Q: The target is a PAS domain-containing protein from Rhodospirillales, possibly just one domain of it: MSERPIPGLEWNWASPETEGVANAEQLASFIEDDRLRRLFAYWREKRQGRPMPSRTDIDPTEIPWALAQIFLVDYAPESGFRYRLAGTEVSSIFGHSNLKGMTLEDILGPEKAAVVAGRWMPLVEQRLLLCMKGMVYLPADRTPIGERLMLPLADAADGPVTGLLGMTVCEWHKGEVAEEVKLSRVKTLSVRMIA

The starting design is an 87-residue minibinder: MSDDDDDLLEDVLAWLIFDYDDSRDDDPEVAEQVLEEFEEAADDPEALKKFFEKLGRVPPSAKERIADILRRRPDLRKVFLEFVRER

A model of the two together, with the target as the first chain:
């Protein structure tokens, strides 16, 4: 078992409040950060009438404002989730120079990896978008309160979800943070509900 | 030369070349033609920015070599980062 603390497990996942919303406007109104709203709009534009964009529809030169906080994971039934790439802020927070090829277990250890994978699987199985608010990373001397947007990707128009595009923003708060602020609040949206 | 510029460069380049790990055939003659086009544009910032608009469609081996050049050439890197920030 890793000697490192299990980051945020008892705070982030103990009492999640998850609610499915009815349309893209409801998800957008839950998103507070402008960059996350811009990424959601960008992803919607790239759908081009399909349920979701493919991985290759995402052009990094079109979203430079997102790249430091963005991450892309691949999903396959046999191997689970595996990072394809992560922005420099994401990698730095996990203490690695490069997350490419790493699994959730490689980064988080087996207990937290199972919790995170369990949270991400509905996005794959039910083709969901997700926005989460609360404690988005491990606390240290400061508590990272913010938002995470996760968006499904598929290689083929009628195919399964093969990837998740995520972006996390937060502020690192000094001192005490109320318990209810740290708890996860989650909204999801099915791709079928996007016009 | 700021740390913000270095981070942006690495973030964009890492994302741009991630498809290179896919096992796709790569035509070395087309890759060399693209690199010649890049070099011909290198002295004119506007021509270079127009070349960068096509980076997503160049052969993977050319993307890798262009990324290496941008890491080594501050003058070309500056134009590339201007291009990216203008998007």
């Amino acid at each position: 078992m890793s000697e490192r603390p299990i980051p945020g497990l008892e705070w982030n996942w103990a009492s999640p409040e998850t609610e499915g919303v009815a349309n893209a406007e409801q998800l957008a109104s839950f998103i507070e950060d402008d960059r996350l709203r811009r990424l959601f709009a960008y992803w919607r534009e790239k759908r081009q009438g399909r349920p979701m964009p493919s991985r290759t529809d995402i052009d990094p030169t079109e979203i430079p404002w997102a790249l430091a906080q963005i991450f892309l994971v691949d999903y396959a039934p046999e191997s689970g989730f595996r990072y394809r790439l992560a922005g420099t802020e994401v990698s730095s927070i996990f203490g690695h120079s490069n997350l490419k090829g790493m699994t959730l277990e490689d980064i988080l250890g087996p207990e937290k990896a199972a919790v995170v994978a369990g949270r991400w699987m509905p996005l794959v199985e039910q083709r969901l978008l997700l926005c989460m608010k609360g404690m988005v990373y491990l606390p240290a001397d400061r508590t990272p309160i913010g938002e995470r947007l996760m968006l499904p990707l598929a290689d083929a128009a009628d195919g399964p979800v093969t990837g998740l595009l995520g972006m996390t923003v937060c502020e690192w708060h000094k001192g005490e943070v109320a318990e209810e602020v740290k708890l996860s609040r989650v909204k999801t949206l099915s791709v079928r509900m996007i016009a | 030369m700021s740390d913000d510029d270095d981070d942006l460069l690495e973030d964009v380049l890492a994302w741009l070349i991630f498809d290179y790990d896919d096992s796709r055939d790569d035509d070395p003659e087309v890759a060399e033609q693209v690199l010649e086009e890049f070099e011909e544009a290198a002295d004119d910032p506007e021509a270079l920015k127009k070349f960068f608009e096509k980076l997503g469609r160049v052969p993977p081996s050319a993307k890798e070599r262009i990324a290496d050049i941008l890491r080594r050439r501050p003058d070309l890197r500056k134009v590339f980062l201007e291009f990216v920030r203008e998007r």

How does it sit?

A: The binder's first helix lays W15 among the target's I58, P60, I70, L72, L85 and L165, with V12 against L67 and D11 hydrogen-bonded to T88. In the following loop, binder F18, D21 and D22 meet a patch containing target R55, R84 and K100. Binder F83, V84 and R87 cover target T61, E62 and P64. All structures and outcomes here are computed, and none is a measurement.

Q: Binder W15 lies in that hydrophobic patch. Does W to F at position 15 disrupt association with the target?

A: No, predicted association is unaffected, so W15 stays. F15 keeps target P60, I70 and L85 and trades I58, L72 and L165 for L67 and A86. The smaller ring apparently finds comparable packing.

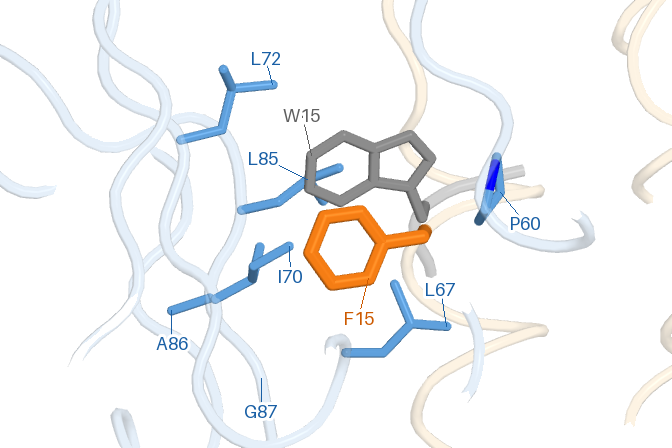
W15F beside target P60, L67, I70 and L85, with the old side chain gray, the new one orange and target residues blue. In every panel, a dashed line is a polar contact in that particular model; the text counts only contacts that most of the models share.

Q: Binder R87 hydrogen-bonds to target T61 and forms a salt bridge with E62. True or false: R to Y at position 87 strengthens binding.

A: False; predicted binding gets weaker, and R87 stays. The mutant cannot be placed reliably on the target, so its contacts are unknown. Losing arginine's charge and hydrogen bonding may be the cause.

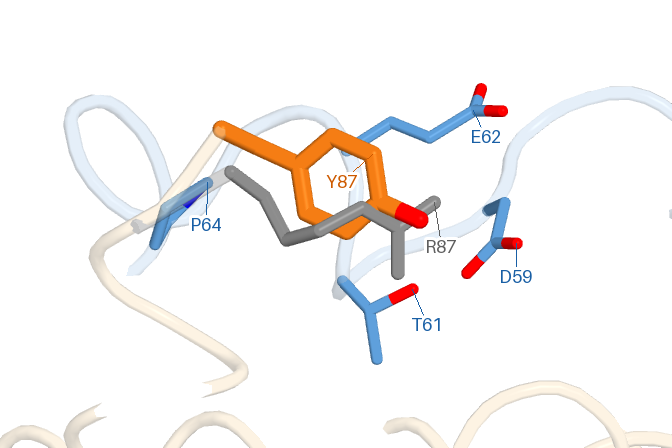
R87Y with target D59, T61, E62 and P64.

Q: Binder A14 only grazes target L85. Is A to D at position 14 a gain or a loss?

A: Seemingly neither; the prediction is a wash, and A14 stays. Aspartate also just brushes L85, so the position is probably too peripheral to matter.

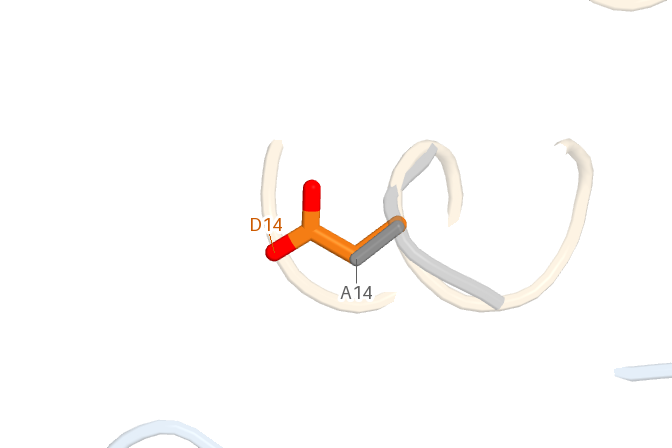
A14D, with no target residue near enough to draw.

Q: Binder V84, in the fifth helix, rests against target P64. Does V to L at position 84 leave binding better or worse than the running best?

A: Far better, as predicted, and this mutant becomes the running best. L84 touches both target T61 and P64, so its longer reach probably fills the space more snugly. Binder R87 gains a hydrogen bond to the T61 backbone and contact with P64 but loses its E62 salt bridge, while binder F83 leaves T61.

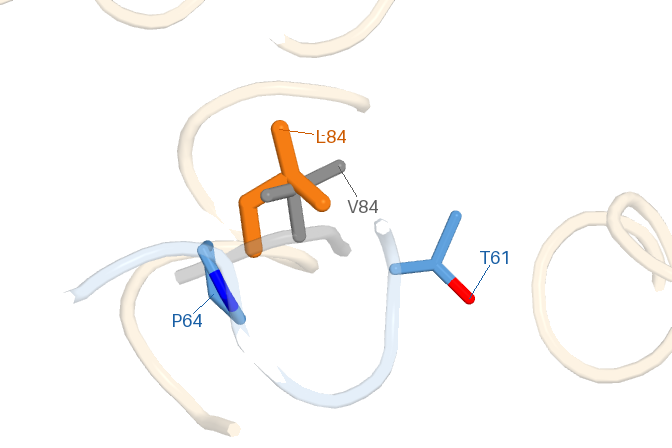
V84L with target T61 and P64.

Q: With binder R87 now engaging the target's T61 backbone and P64, does R to Y at position 87 disrupt association?

A: Yes, predicted association is severely disrupted, so R87 stays. Y87 lies against target E62 and P64 without the backbone hydrogen bond. Tyrosine loses in both settings, which suggests that a ring cannot replace arginine's flexible, charged hydrogen-bond donor.

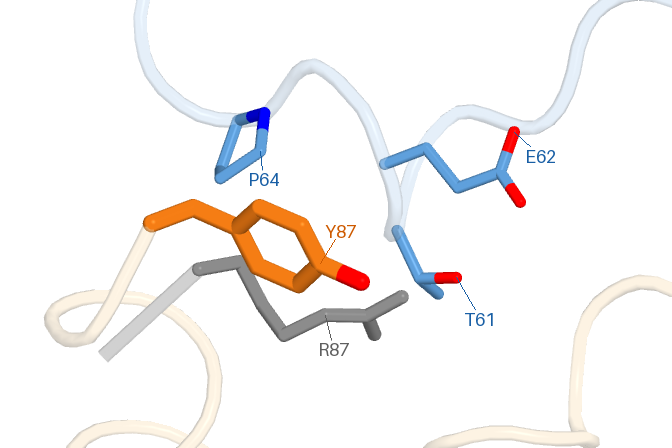
R87Y with target T61, E62 and P64.

Q: In the starting design, binder F18 touches target R55, L72, R84 and L85. True or false: F to D at position 18 strengthens binding.

A: True, predicted binding improves greatly, and D18 joins the running best. It forms salt bridges with target R55, R84 and K100 while still touching R84 and L85. A carboxylate likely suits this positively charged cluster better than a neutral ring does.

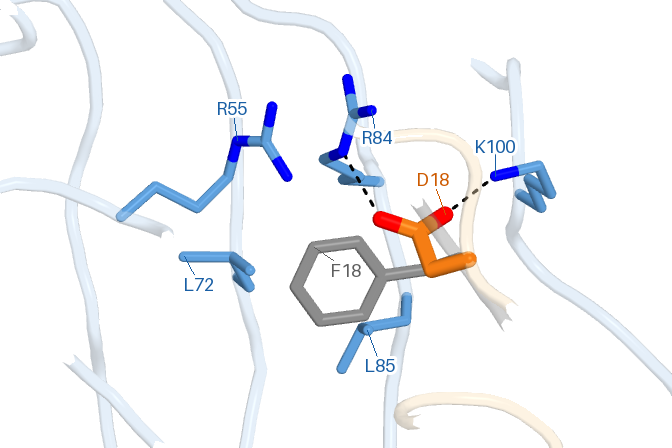
F18D with target R55, L72, R84, L85 and K100.

Q: Binder Y20, in the same loop, has no lasting contact with the target. Is Y to F at position 20 a gain or a loss?

A: A wash in the prediction, so Y20 stays. F20 is no more engaged, and the hydroxyl seems dispensable. Binder E10 loses a contact with target T88, at no evident cost.

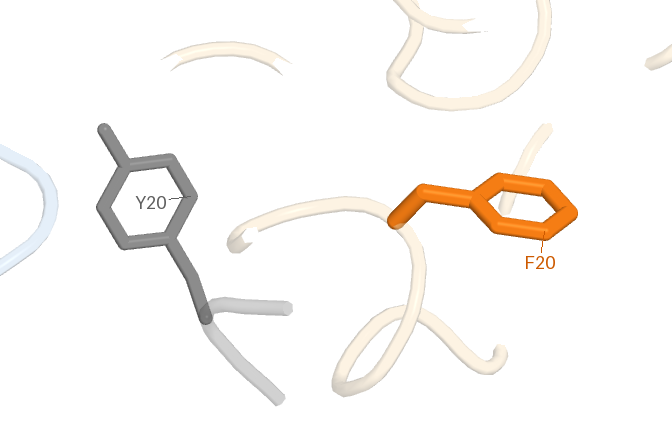
Y20F, with the old binder overlaid on the new pose and no target residue near enough to draw.

Q: Binder L84 sits against target T61 and P64. Does L to H at position 84 leave binding better or worse?

A: Far worse in the prediction, and L84 stays. No dependable binding arrangement emerges for the mutant. Taken with valine's result, this suggests that the spot prefers a nonpolar side chain of leucine's reach to a polar ring.

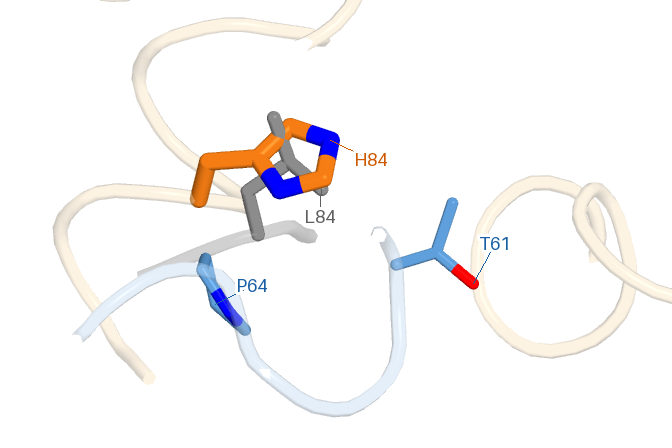
L84H with target T61 and P64.

Q: Binder Y20 still makes no consistent contact. Does Y to V at position 20 disrupt association?

A: No, computed association is unaffected, and Y20 is kept. V20 also stays clear of the target, and binder E10 again leaves target T88. Even the ring appears unnecessary at this stage.

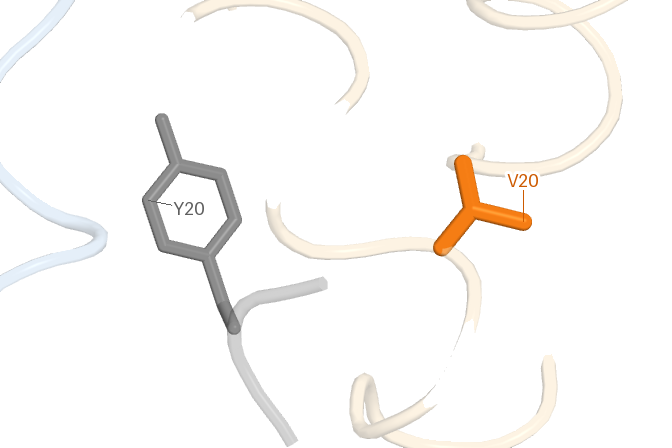
Y20V, with the old binder superposed on the new pose and no target residue close enough to show.

Q: Binder D11 touches target L67, G87 and T88, hydrogen-bonding to both the backbone and side chain of T88. True or false: D to N at position 11 strengthens binding.

A: False; predicted binding is essentially unchanged, so D11 stays. N11 keeps that hydrogen bonding and the L67 contact but leaves G87, while binder W15 slips off target L72. Hydrogen bonding probably matters more here than charge.

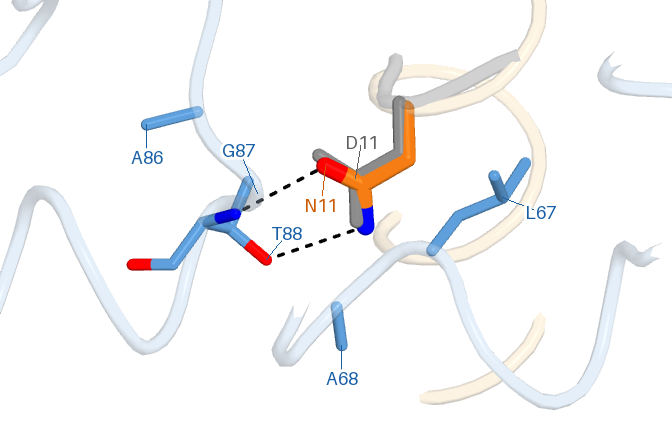
D11N with target L67, A68, A86, G87 and T88.

Q: Binder G56, in the third helix, hardly reaches target D59. Is G to F at position 56 a gain or a loss?

A: A predicted gain, and F56 enters the running best. The ring lies against target I58, D59 and P60, and binder R57 gains a hydrogen bond to the backbone of target T56. The benefit likely comes from covering surface that glycine leaves bare.

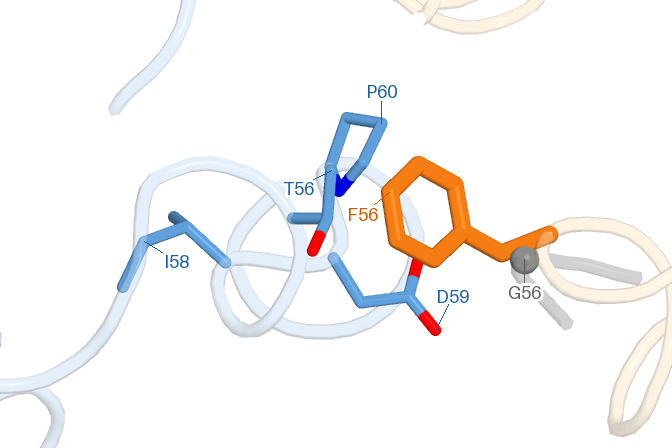
G56F with target T56, I58, D59 and P60.

Q: Binder W15 now contacts target I58, P60, L67, I70, L72 and L85. Does W to F at position 15 leave binding better or worse than this running best?

A: Neither; predicted binding looks about equal, and W15 stays. F15 gives up target I58 and L72 and picks up A86, while binder F56 adds target T56. Again, either aromatic ring seems to serve.

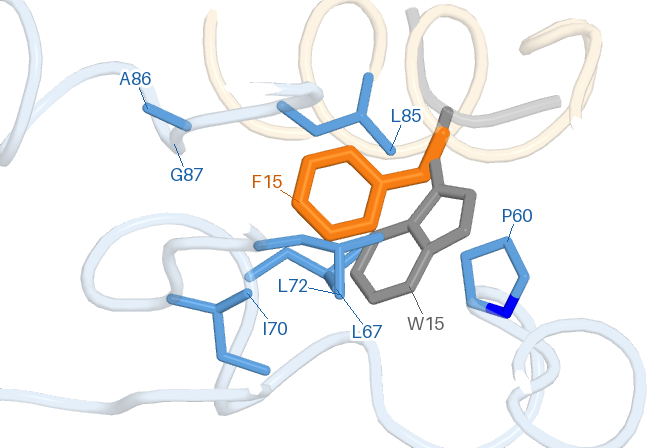
W15F with target P60, L67, I70, L72, L85 and A86.

Q: Binder Y20 now leans on target R55 and T56. Does Y to F at position 20 disrupt association?

A: No, modelled association is unaffected, and Y20 remains. F20 holds no stable contact, and binder W15 loses target L72. The tyrosine's contacts therefore seem to contribute little.

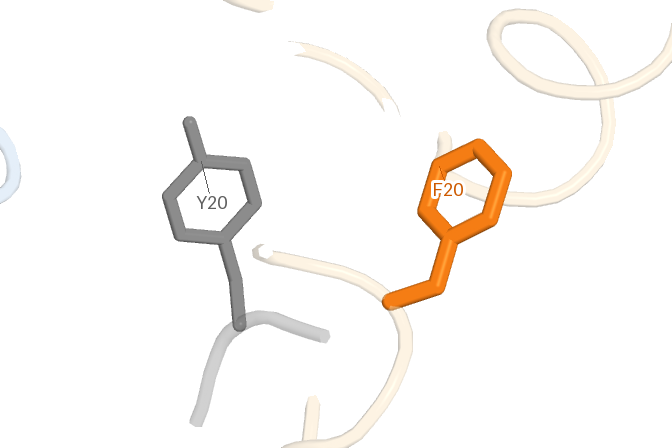
Y20F, with the old binder aligned to the new pose and no target residue within drawing range.

Q: Binder R57 hydrogen-bonds to the backbone of target T56. True or false: R to H at position 57 strengthens binding.

A: False; predicted binding is much the same, so R57 stays. H57 only skims target T56 and D59, while binder F56 gains target T56 and binder W15 loses L72. The hydrogen bond looks expendable, which hints that the earlier gain at position 56 comes mainly from the ring.

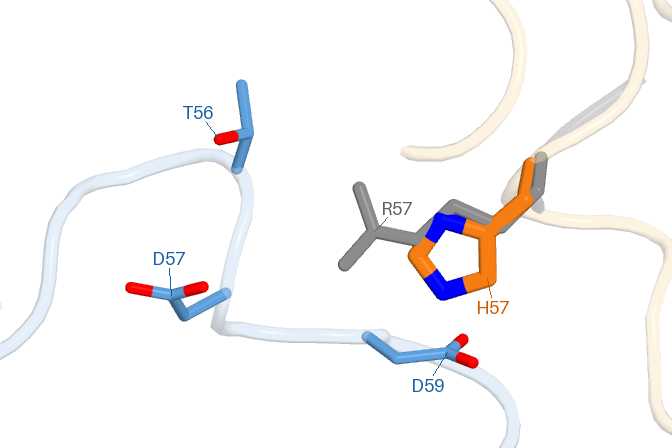
R57H with target T56, D57 and D59.

Q: Binder D21 starts out paired with target K100 but has no persistent contact in the running best. Is D to E at position 21 a gain or a loss?

A: Seemingly neither in the prediction, and D21 stays. The longer acid finds no regular partner either, which may explain the tie. Binder F56 again picks up target T56.

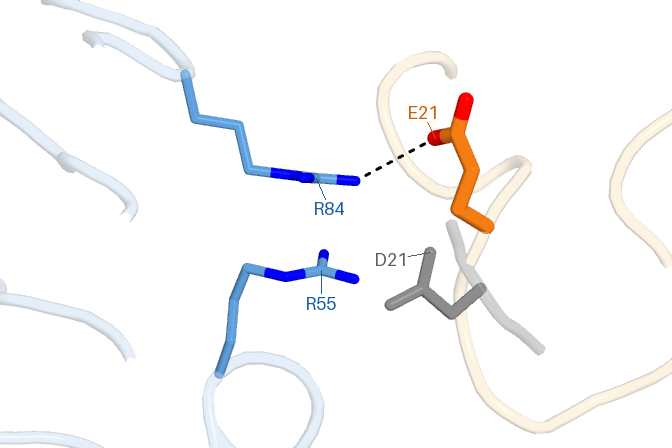
D21E with target R55 and R84.

Q: Binder F56 covers target I58, D59 and P60. Does F to Y at position 56 leave binding better or worse?

A: Neither; computed binding is about equal, and F56 stays. Y56 keeps those contacts, adds target T56 and hydrogen-bonds to the I58 backbone. Binder D19 gains a salt bridge with target R55, and binder D18 lies against K100 but loses R84, salt bridge included. Binder D7 leaves target T88. These gains and losses may cancel.

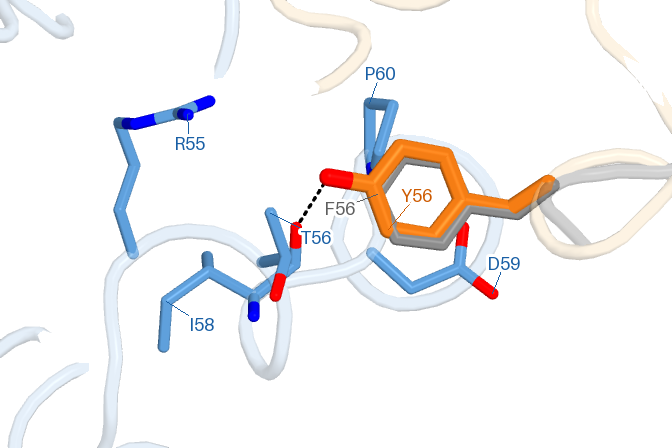
F56Y with target R55, T56, I58, D59 and P60.

Q: Binder D7 rests against target T88. Does D to E at position 7 disrupt association?

A: No, predicted association is unaffected, and D7 stays. E7 scarcely meets T88, while binder F56 adds target T56. This edge contact probably carries little weight.

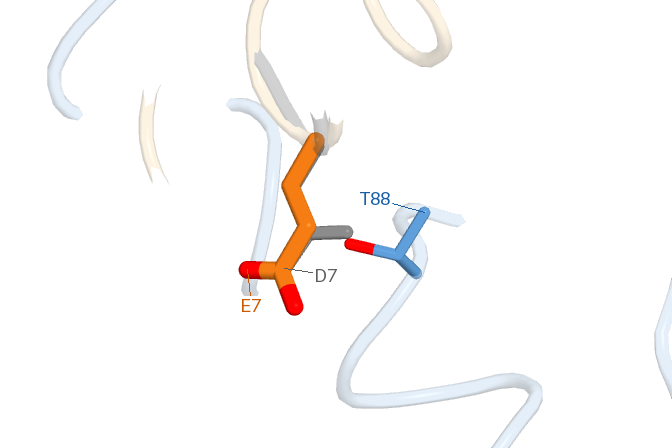
D7E with target T88.

Q: Which design is best overall?

A: The one carrying V to L at position 84, F to D at position 18 and G to F at position 56. It is predicted to bind far better than the start, with a confidently modelled interface: MSDDDDDLLEDVLAWLIDDYDDSRDDDPEVAEQVLEEFEEAADDPEALKKFFEKLFRVPPSAKERIADILRRRPDLRKVFLEFLRER

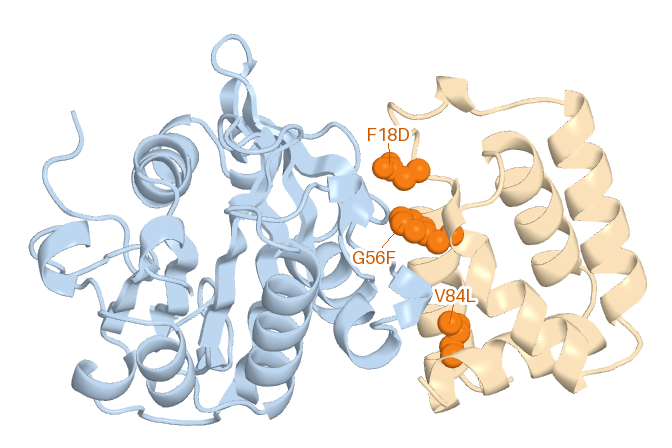
The final complex, with the target pale blue, the binder pale orange and side chains that differ from the start as orange spheres.

Q: What does this target want from a binder?

A: The predictions favor an aromatic at binder position 15, W or F, in the hydrophobic patch around target P60, I70 and L85. They favor an acid at position 18, facing target R84 and K100, and a hydrogen-bonding D or N at position 11, against target T88. Position 56 does well with F or Y over target I58, D59 and P60. Around target T61 and P64, the preference is leucine at position 84 and arginine at position 87.

The substitutions tried at binder positions 7, 14, 20, 21 and 57 make little predicted difference. The predictions argue against histidine or the shorter valine at position 84, tyrosine at position 87, phenylalanine facing the positive cluster at position 18, and a bare glycine at position 56.